Side-chain replacements in a minibinder against a bacterial four-helix bundle

The surface covered by the binder was an almost entirely helical face of a bacterial four-helix bundle protein, with hydrophobic side chains along its middle and polar and charged ones around them. The 92-residue minibinder lay against it with its second and third helices. All structures and outcomes here were computed, and no affinity was measured.

Target sequence: MTSQLRRAAVSVPSNIAEGQGRRTAGEFLNALSIAHGSLREIETQLMLAERLKLIQSKTLESLLNQTTEIGKMLNGLSNSLRKKRTL

Starting binder sequence: DEIEDMLEEVEEELEELKKEVDDDDEILNMLINFFEMIKNGYKKAKKLAEEDDDDDDDDEKDLKLALKIIKKMLKLLTVLIKEYKKYIKANQ

The predicted pose of the binder on its target:
Amino acid sequence: MTSQLRRAAVSVPSNIAEGQGRRTAGEFLNALSIAHGSLREIETQLMLAERLKLIQSKTLESLLNQTTEIGKMLNGLSNSLRKKRTL
Amino acid sequence: DEIEDMLEEVEEELEELKKEVDDDDEILNMLINFFEMIKNGYKKAKKLAEEDDDDDDDDEKDLKLALKIIKKMLKLLTVLIKEYKKYIKANQ
């Protein structure tokens, strides 16, 4: 049974395999949310480290470029997975 | 597997770093927590790939993106560990 069959038959119960797929995607979305939080925590510590002169400003800029790129990729993947859950 | 090799290498670097600082070091704990998050993300990405329908080309694209993200996070973590080791040695 597919997600399209579920929507076409509005009150038809889902099968077990379809339910597992949605639960696993939800678990992955939770993991991506945790990754976003960890990334922001790292960015905060990097800015603190630069303010405390533990790293140079050039080093901070390079690392923040990396965290920004990763954050954009996390957003893209999260959006893709959300679309799969709503089908 | 390239990511599994990278995970093993980073874990070894973190074990070395643990010998240089106290167990309650805030930066060490942040690095360890980031590493554990990456490991868990990799495990979940593999699990999602095992449960995806082969008829959906977007599932393969999502897996490739997830693995690329994991590689970039591991590379970032490697740089963070190296920068912290440099700081520690400069202050010993």

Each variant was compared with its parent, the best design up to that point. All replacements were in the binder.

In the starting design, Met37 rested on the target's Ala35, and Asn40 had no steady partner. With M37A/N40Y present, the binder's predicted hold tightened greatly, and this variant became the parent. Ala37 met target Ile34 as well as Ala35, and Tyr40 lay against Ala31 and Ile34. Elsewhere, binder Phe34 reached target Leu39, Leu80 reached Leu46, and Lys44 formed a salt bridge with Glu27. A smaller residue may have let the helices approach while the ring covered exposed nonpolar surface, but neither replacement was tested alone.

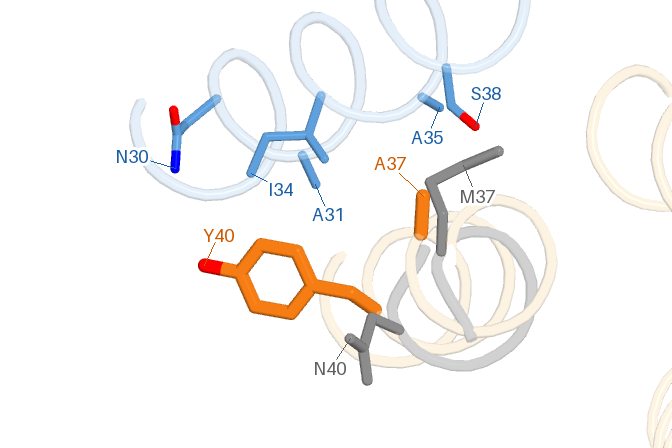
M37A/N40Y near target Ala31, Ile34 and Ala35, with old side chains gray, new ones orange and target residues blue. Here and below, any dashes link polar atoms that lie close in one sampled model; the text goes by what most predictions agree on, which may be fewer bonds.

L48V/L80V shortened two leucines, Leu48 against the target's Thr24 and Phe28, and Leu80 against its Ile42, Leu46 and Leu63. This variant fell far short of the parent in predicted binding. Val48 kept both partners, but Val80 only grazed Leu63, and binder Lys47 and Glu51 no longer leaned on Thr24. Lost reach at position 80 was a plausible cause, though either replacement could have contributed.

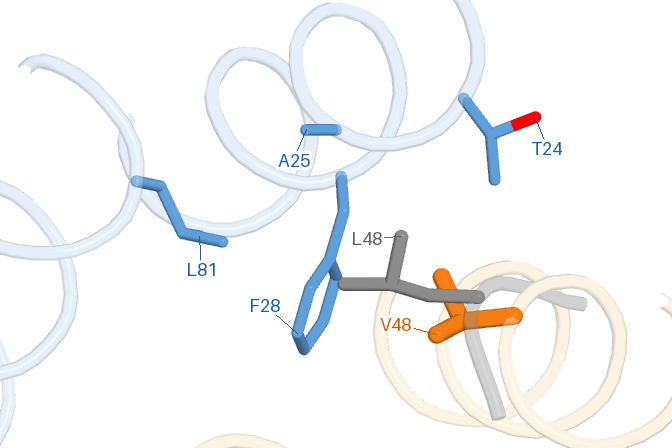
L48V beside target Thr24, Ala25, Phe28 and Leu81.

Y87F removed the hydroxyl from a tyrosine lying against the target's Leu54. The mutant was expected to bind much as the parent did and was not kept. Phe87 made the same contact, suggesting that the hydroxyl added little.

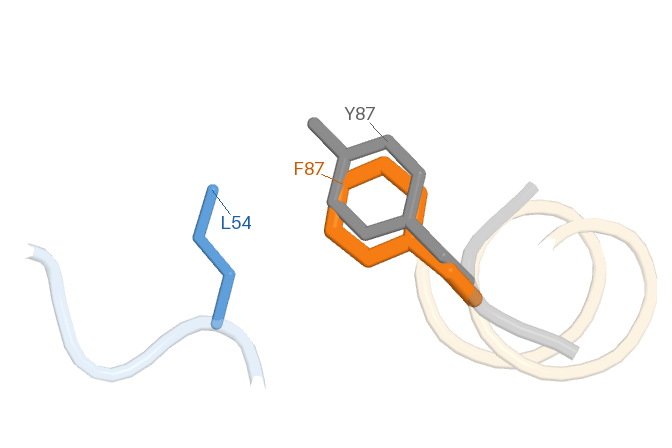
Y87F beside target Leu54.

L48I changed only the shape of the leucine that met target Thr24 and Phe28. Where this replacement was made, predicted affinity slipped. Ile48 retained both partners, but binder Glu51 lost its close fit against Thr24. Isoleucine, like valine, branches next to the backbone, which probably suited this helical position less well than leucine's more distant branch.

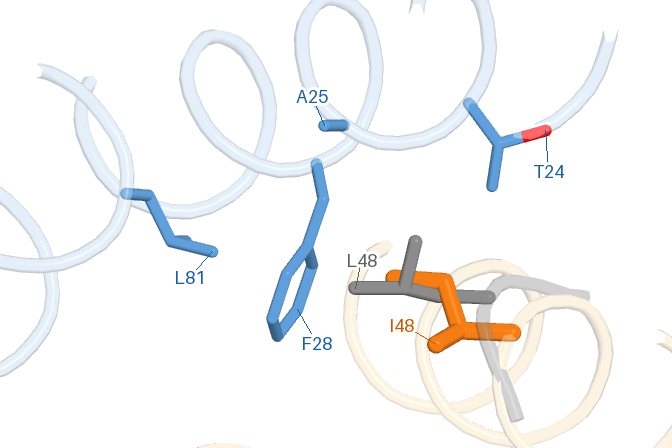
L48I beside target Thr24, Ala25, Phe28 and Leu81.

K44V/A45V replaced Lys44, which lay along target Glu27, Phe28 and Ala31 and paired with the charge of Glu27, and Ala45, which touched Phe28. Introduced together, they were computed to be neutral, and the parent stayed. Val44 touched Glu27 and Ala31, while Val45 and binder Leu63 met Phe28. The salt bridge disappeared, as did the contact of Ala37 with target Ala35, and the Lys47 contact and Glu51 hydrogen bond with Thr24. Gains and losses may have cancelled.

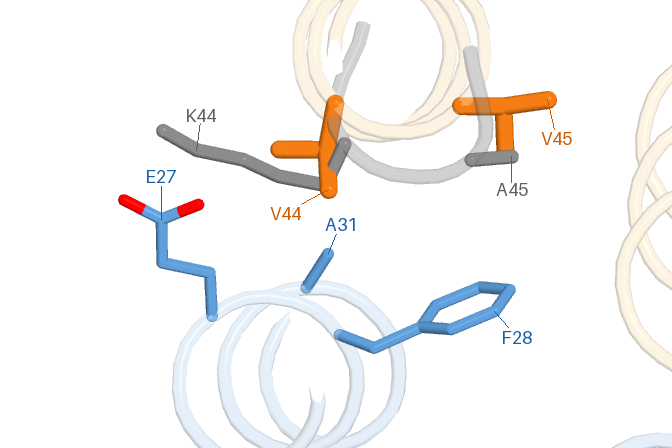
K44V/A45V beside target Glu27, Phe28 and Ala31.

K44A cut back the same lysine, with its salt bridge and nonpolar contacts, on its own. One would expect this variant to bind about as tightly as the parent, which was retained. Ala44 touched only target Phe28. Binder Tyr40 gained a hydrogen bond to Asn30, while Lys47 left Thr24 and Leu65 left Met73. The salt bridge seemed dispensable, perhaps because water competes well for exposed charges.

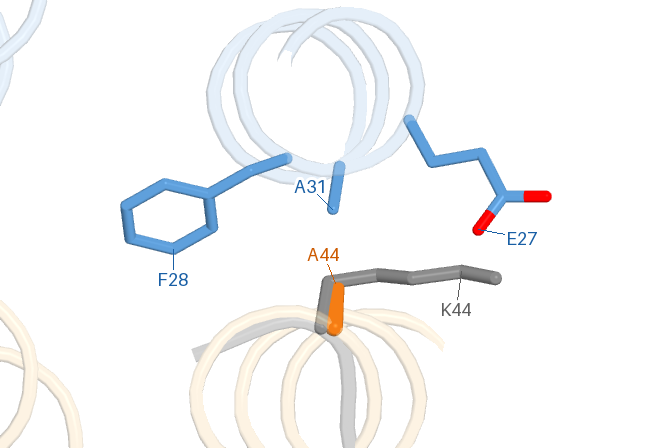
K44A beside target Glu27, Phe28 and Ala31.

I69F put an aromatic ring in place of the isoleucine nestled among the target's Met73, Leu74 and Leu77. With it present, the predicted hold loosened sharply. The complex could not be modelled with confidence, so no new contacts could be read. The likeliest explanation was that a broad, rigid ring did not fit the space isoleucine had filled.

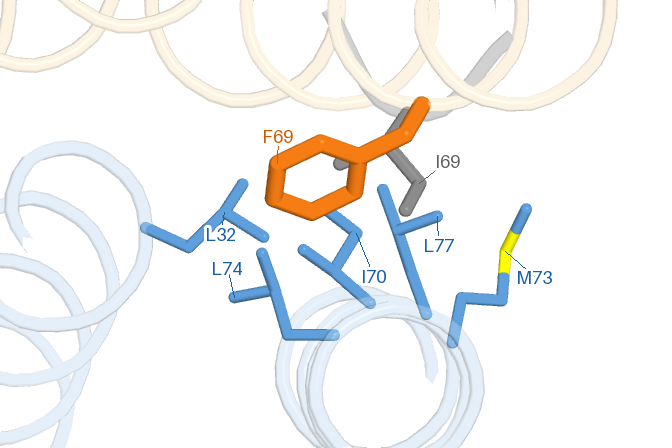
I69F near target Met73, Leu74 and Leu77, with the variant laid onto the earlier design's pose.

N33Q/L65F lengthened Asn33, which only brushed target Ser38, and enlarged Leu65, which lay on Met73 and Leu77. The binder carrying them greatly underperformed the parent in predicted binding. Gln33 skimmed Ser38 and Glu41, and Phe65 kept the leucine's partners. These contacts did not explain the drop, and neither replacement could be singled out.

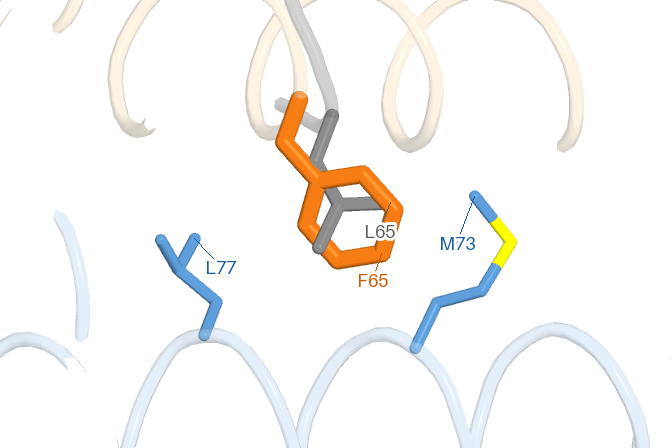
L65F beside target Met73 and Leu77.

K47R/L80I altered Lys47, which touched target Thr24 and formed a salt bridge with Glu27, and Leu80, which sat among Ile42, Leu46 and Leu63. The mutant was predicted to bind far less avidly than the parent. Arg47 kept the salt bridge but left Thr24, and Ile80 retained only a glancing contact with Ile42. This echoed Val80 and hinted that the patch needed leucine's shape, although the arginine may have shared the cost.

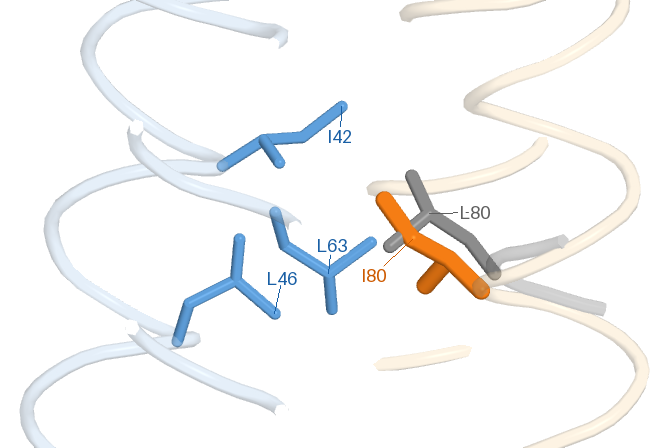
L80I beside target Ile42, Leu46 and Leu63.

L65A trimmed the leucine lying across target Met73 and Leu77 to a methyl group. The modelled affinity declined. Ala65 scarcely reached Leu77 and missed Met73, so the position probably needed enough length to cover this nonpolar surface.

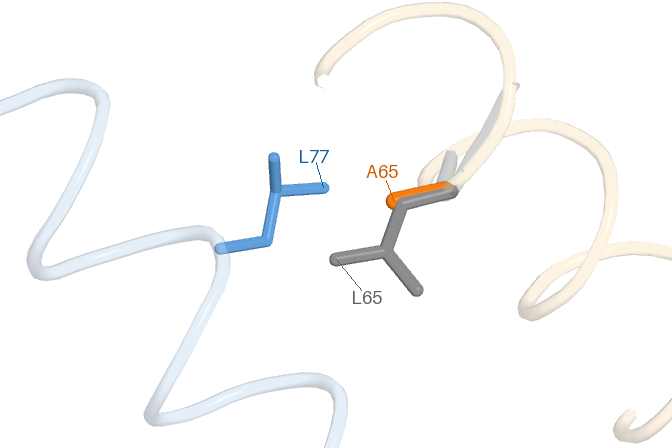
L65A beside target Leu77, with the old binder laid onto the new pose.

L48I/I69L/K72L changed Leu48 at target Thr24 and Phe28, Ile69 at Met73, Leu74 and Leu77, and Lys72, which ran along Glu69, Ile70 and Met73 and formed a salt bridge with Glu69. The combination was a severe setback for predicted binding, and no reliable complex emerged. L48I had already been unfavorable alone. Reshaping position 69 or removing the charge at 72 may have added to that, but their shares were unknown.

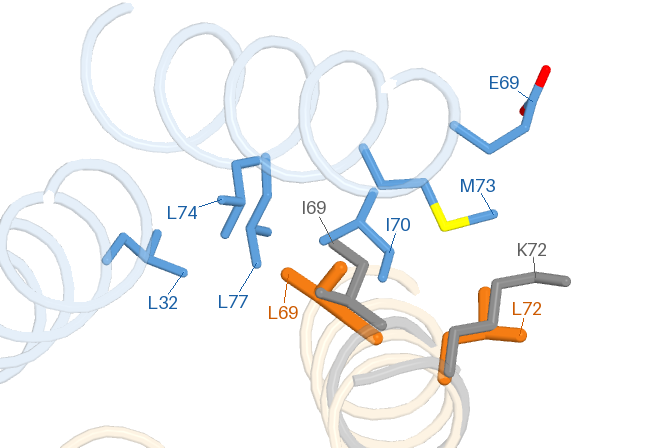
I69L/K72L near target Glu69, Ile70, Met73, Leu74 and Leu77.

Y40K/L80P/E83D replaced Tyr40 on target Ala31 and Ile34, Leu80 on Ile42, Leu46 and Leu63, and Glu83, which just reached Thr59. One would expect this variant to bind far more weakly than the parent. Its placement on the target was uncertain. Proline lacks the backbone hydrogen that a helix needs and may have distorted the third helix, while lysine gave up the tyrosine's flat surface, but the effects could not be separated.

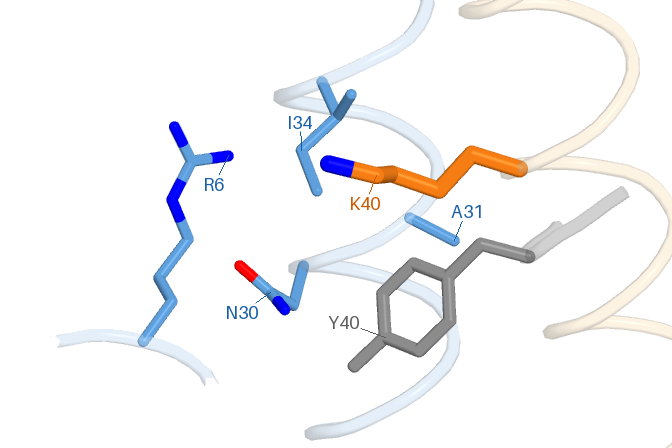
Y40K near target Asn30, Ala31 and Ile34.

M30F replaced the methionine lying against target Glu41, Ile42 and Gln45. With phenylalanine there, the predicted hold became much looser, and no dependable binding arrangement was found. The ring was probably too bulky for a site that a slender methionine could follow.

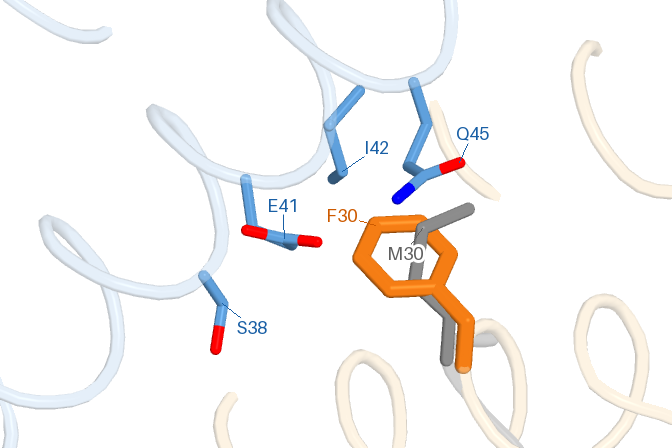
M30F near target Ser38, Glu41, Ile42 and Gln45.

D62N/E83L/Y87I changed both ends of the third helix's binding face. Asp62 had touched target Leu77, hydrogen-bonded to Ser80 and formed a salt bridge with Lys84, Glu83 had grazed Thr59, and Tyr87 had rested on Leu54. This variant outperformed the parent in predicted binding and took its place. Asn62 kept Leu77 and Ser80 but lost the salt bridge, while binder Asp56 formed one with Lys84 and Asp59 settled against that lysine. Leu83 reached target Ile55, and Ile87 stayed on Leu54. Binder Ile27 gained Gln45, whereas Leu76 lost Gln66 and Leu80 lost Leu63. Added hydrophobic cover of the target's loop was a plausible benefit, but no replacement was isolated.

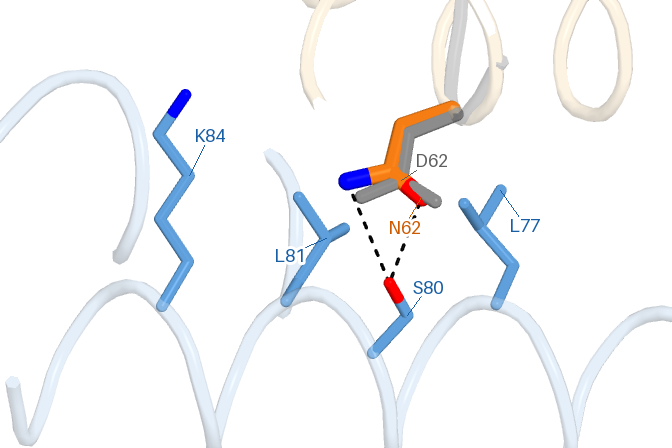
D62N beside target Leu77, Ser80, Leu81 and Lys84.

D52N/L65R altered Asp52, a loop residue without a steady partner, and Leu65 on target Met73 and Leu77. The mutant was expected to bind about as well as the new parent and was not carried forward. Asn52 remained unengaged, and binder Asp59 no longer leaned on Lys84. Arg65 left Met73 but lay along Leu77 and hydrogen-bonded to the backbone of target Gly76. Its long, flexible chain may have supplied the cover that alanine could not, without phenylalanine's rigid bulk.

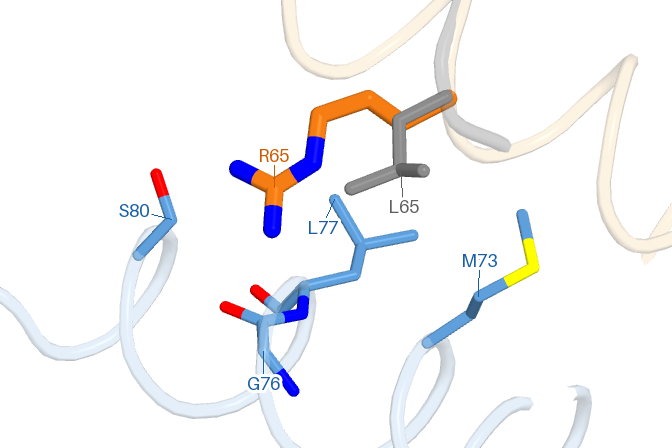
L65R beside target Met73, Gly76, Leu77 and Ser80.

I69F/L83K replaced Ile69, among target Met73, Leu74 and Leu77, and Leu83, against Ile55. Predicted affinity fell steeply, and the model gave no trustworthy complex. I69F alone had done the same in the earlier parent and could account for the result, leaving the effect of Lys83 unresolved.

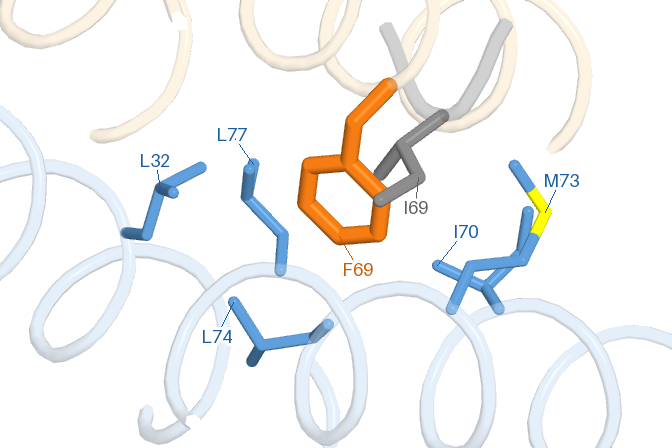
I69F near target Ile70, Met73, Leu74 and Leu77.

G41L added a side chain in the second helix, where glycine had made only slight contact with target Phe28 and Ala31. It was an improvement in predicted binding, and the variant became the parent. Leu41 fitted against Phe28, Ala31 and Leu32. It probably filled a vacant hydrophobic space, and may also have steadied the helix, since leucine favors helices much more than glycine does.

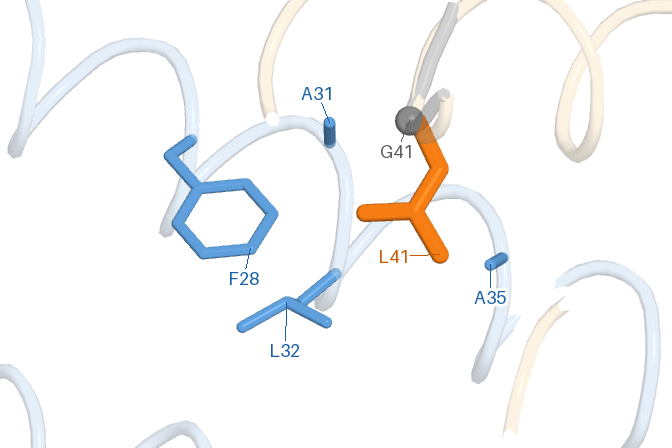
G41L beside target Phe28, Ala31, Leu32 and Ala35.

M30T/K44A/A45V changed Met30 at target Glu41, Ile42 and Gln45, Lys44 at Glu27, Phe28 and Ala31, and Ala45 at Phe28. One would expect this variant to bind about as tightly as the parent, which stayed. Thr30 kept the methionine's partners, and Ala44 and Val45 both touched Phe28, with the salt bridge from position 44 gone. Binder Tyr40 hydrogen-bonded to Asn30 and binder Met73 reached Ala35, while Ile27 left Gln45 and Lys72 lay less closely on Glu69. Position 30 seemed to accept a smaller residue more readily than a ring.

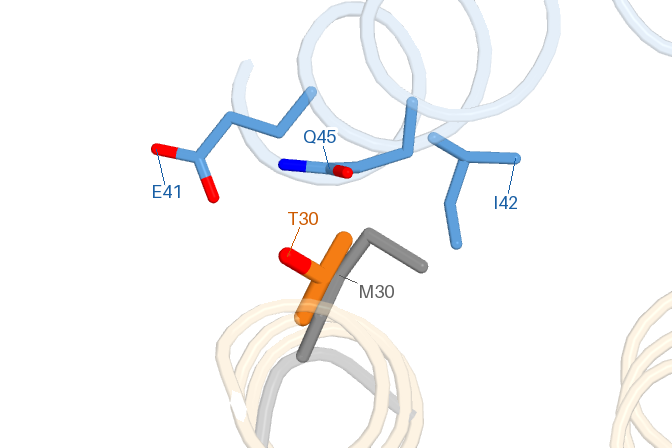
M30T beside target Glu41, Ile42 and Gln45.

The best design overall carried M37A/N40Y/G41L/D62N/E83L/Y87I. It was predicted to bind far better than the start, with a confidently modelled interface.

Final binder sequence: DEIEDMLEEVEEELEELKKEVDDDDEILNMLINFFEAIKYLYKKAKKLAEEDDDDDDDDEKNLKLALKIIKKMLKLLTVLIKLYKKIIKANQ

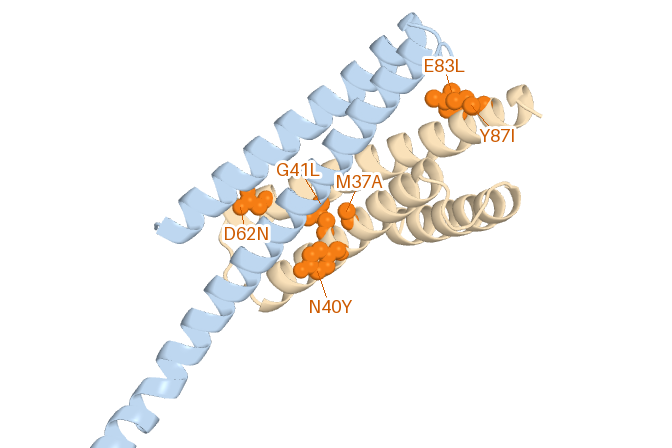
The whole final complex, with the target pale blue, the binder pale orange and side chains that differ from the start as orange spheres.

The predictions favored closely fitted nonpolar side chains along both binder helices. On the second, they favored leucine at 41 against target Phe28, Ala31 and Leu32, leucine at 48 against Thr24 and Phe28, and a small residue at 37 paired with tyrosine at 40 around Ile34. On the third, they favored isoleucine at 69 among target Met73, Leu74 and Leu77, and a long, flexible side chain at 65 over Leu77. Leucine at 80 near target Ile42 and aliphatic residues at 83 and 87 against Ile55 and Leu54 also appeared preferable, on the evidence of combined replacements.

The predictions were tolerant of losing the lysine at 44, the hydroxyl at 87 and, in combination, the acid at 62. They argued against phenylalanine at 30 or 69, isoleucine at 48 and alanine at 65, and less directly against phenylalanine at 65, valine at 48, and valine, isoleucine or proline at 80. Added bulk was favored where the binder had left room, while sites that were already filled generally did best with the shape they had.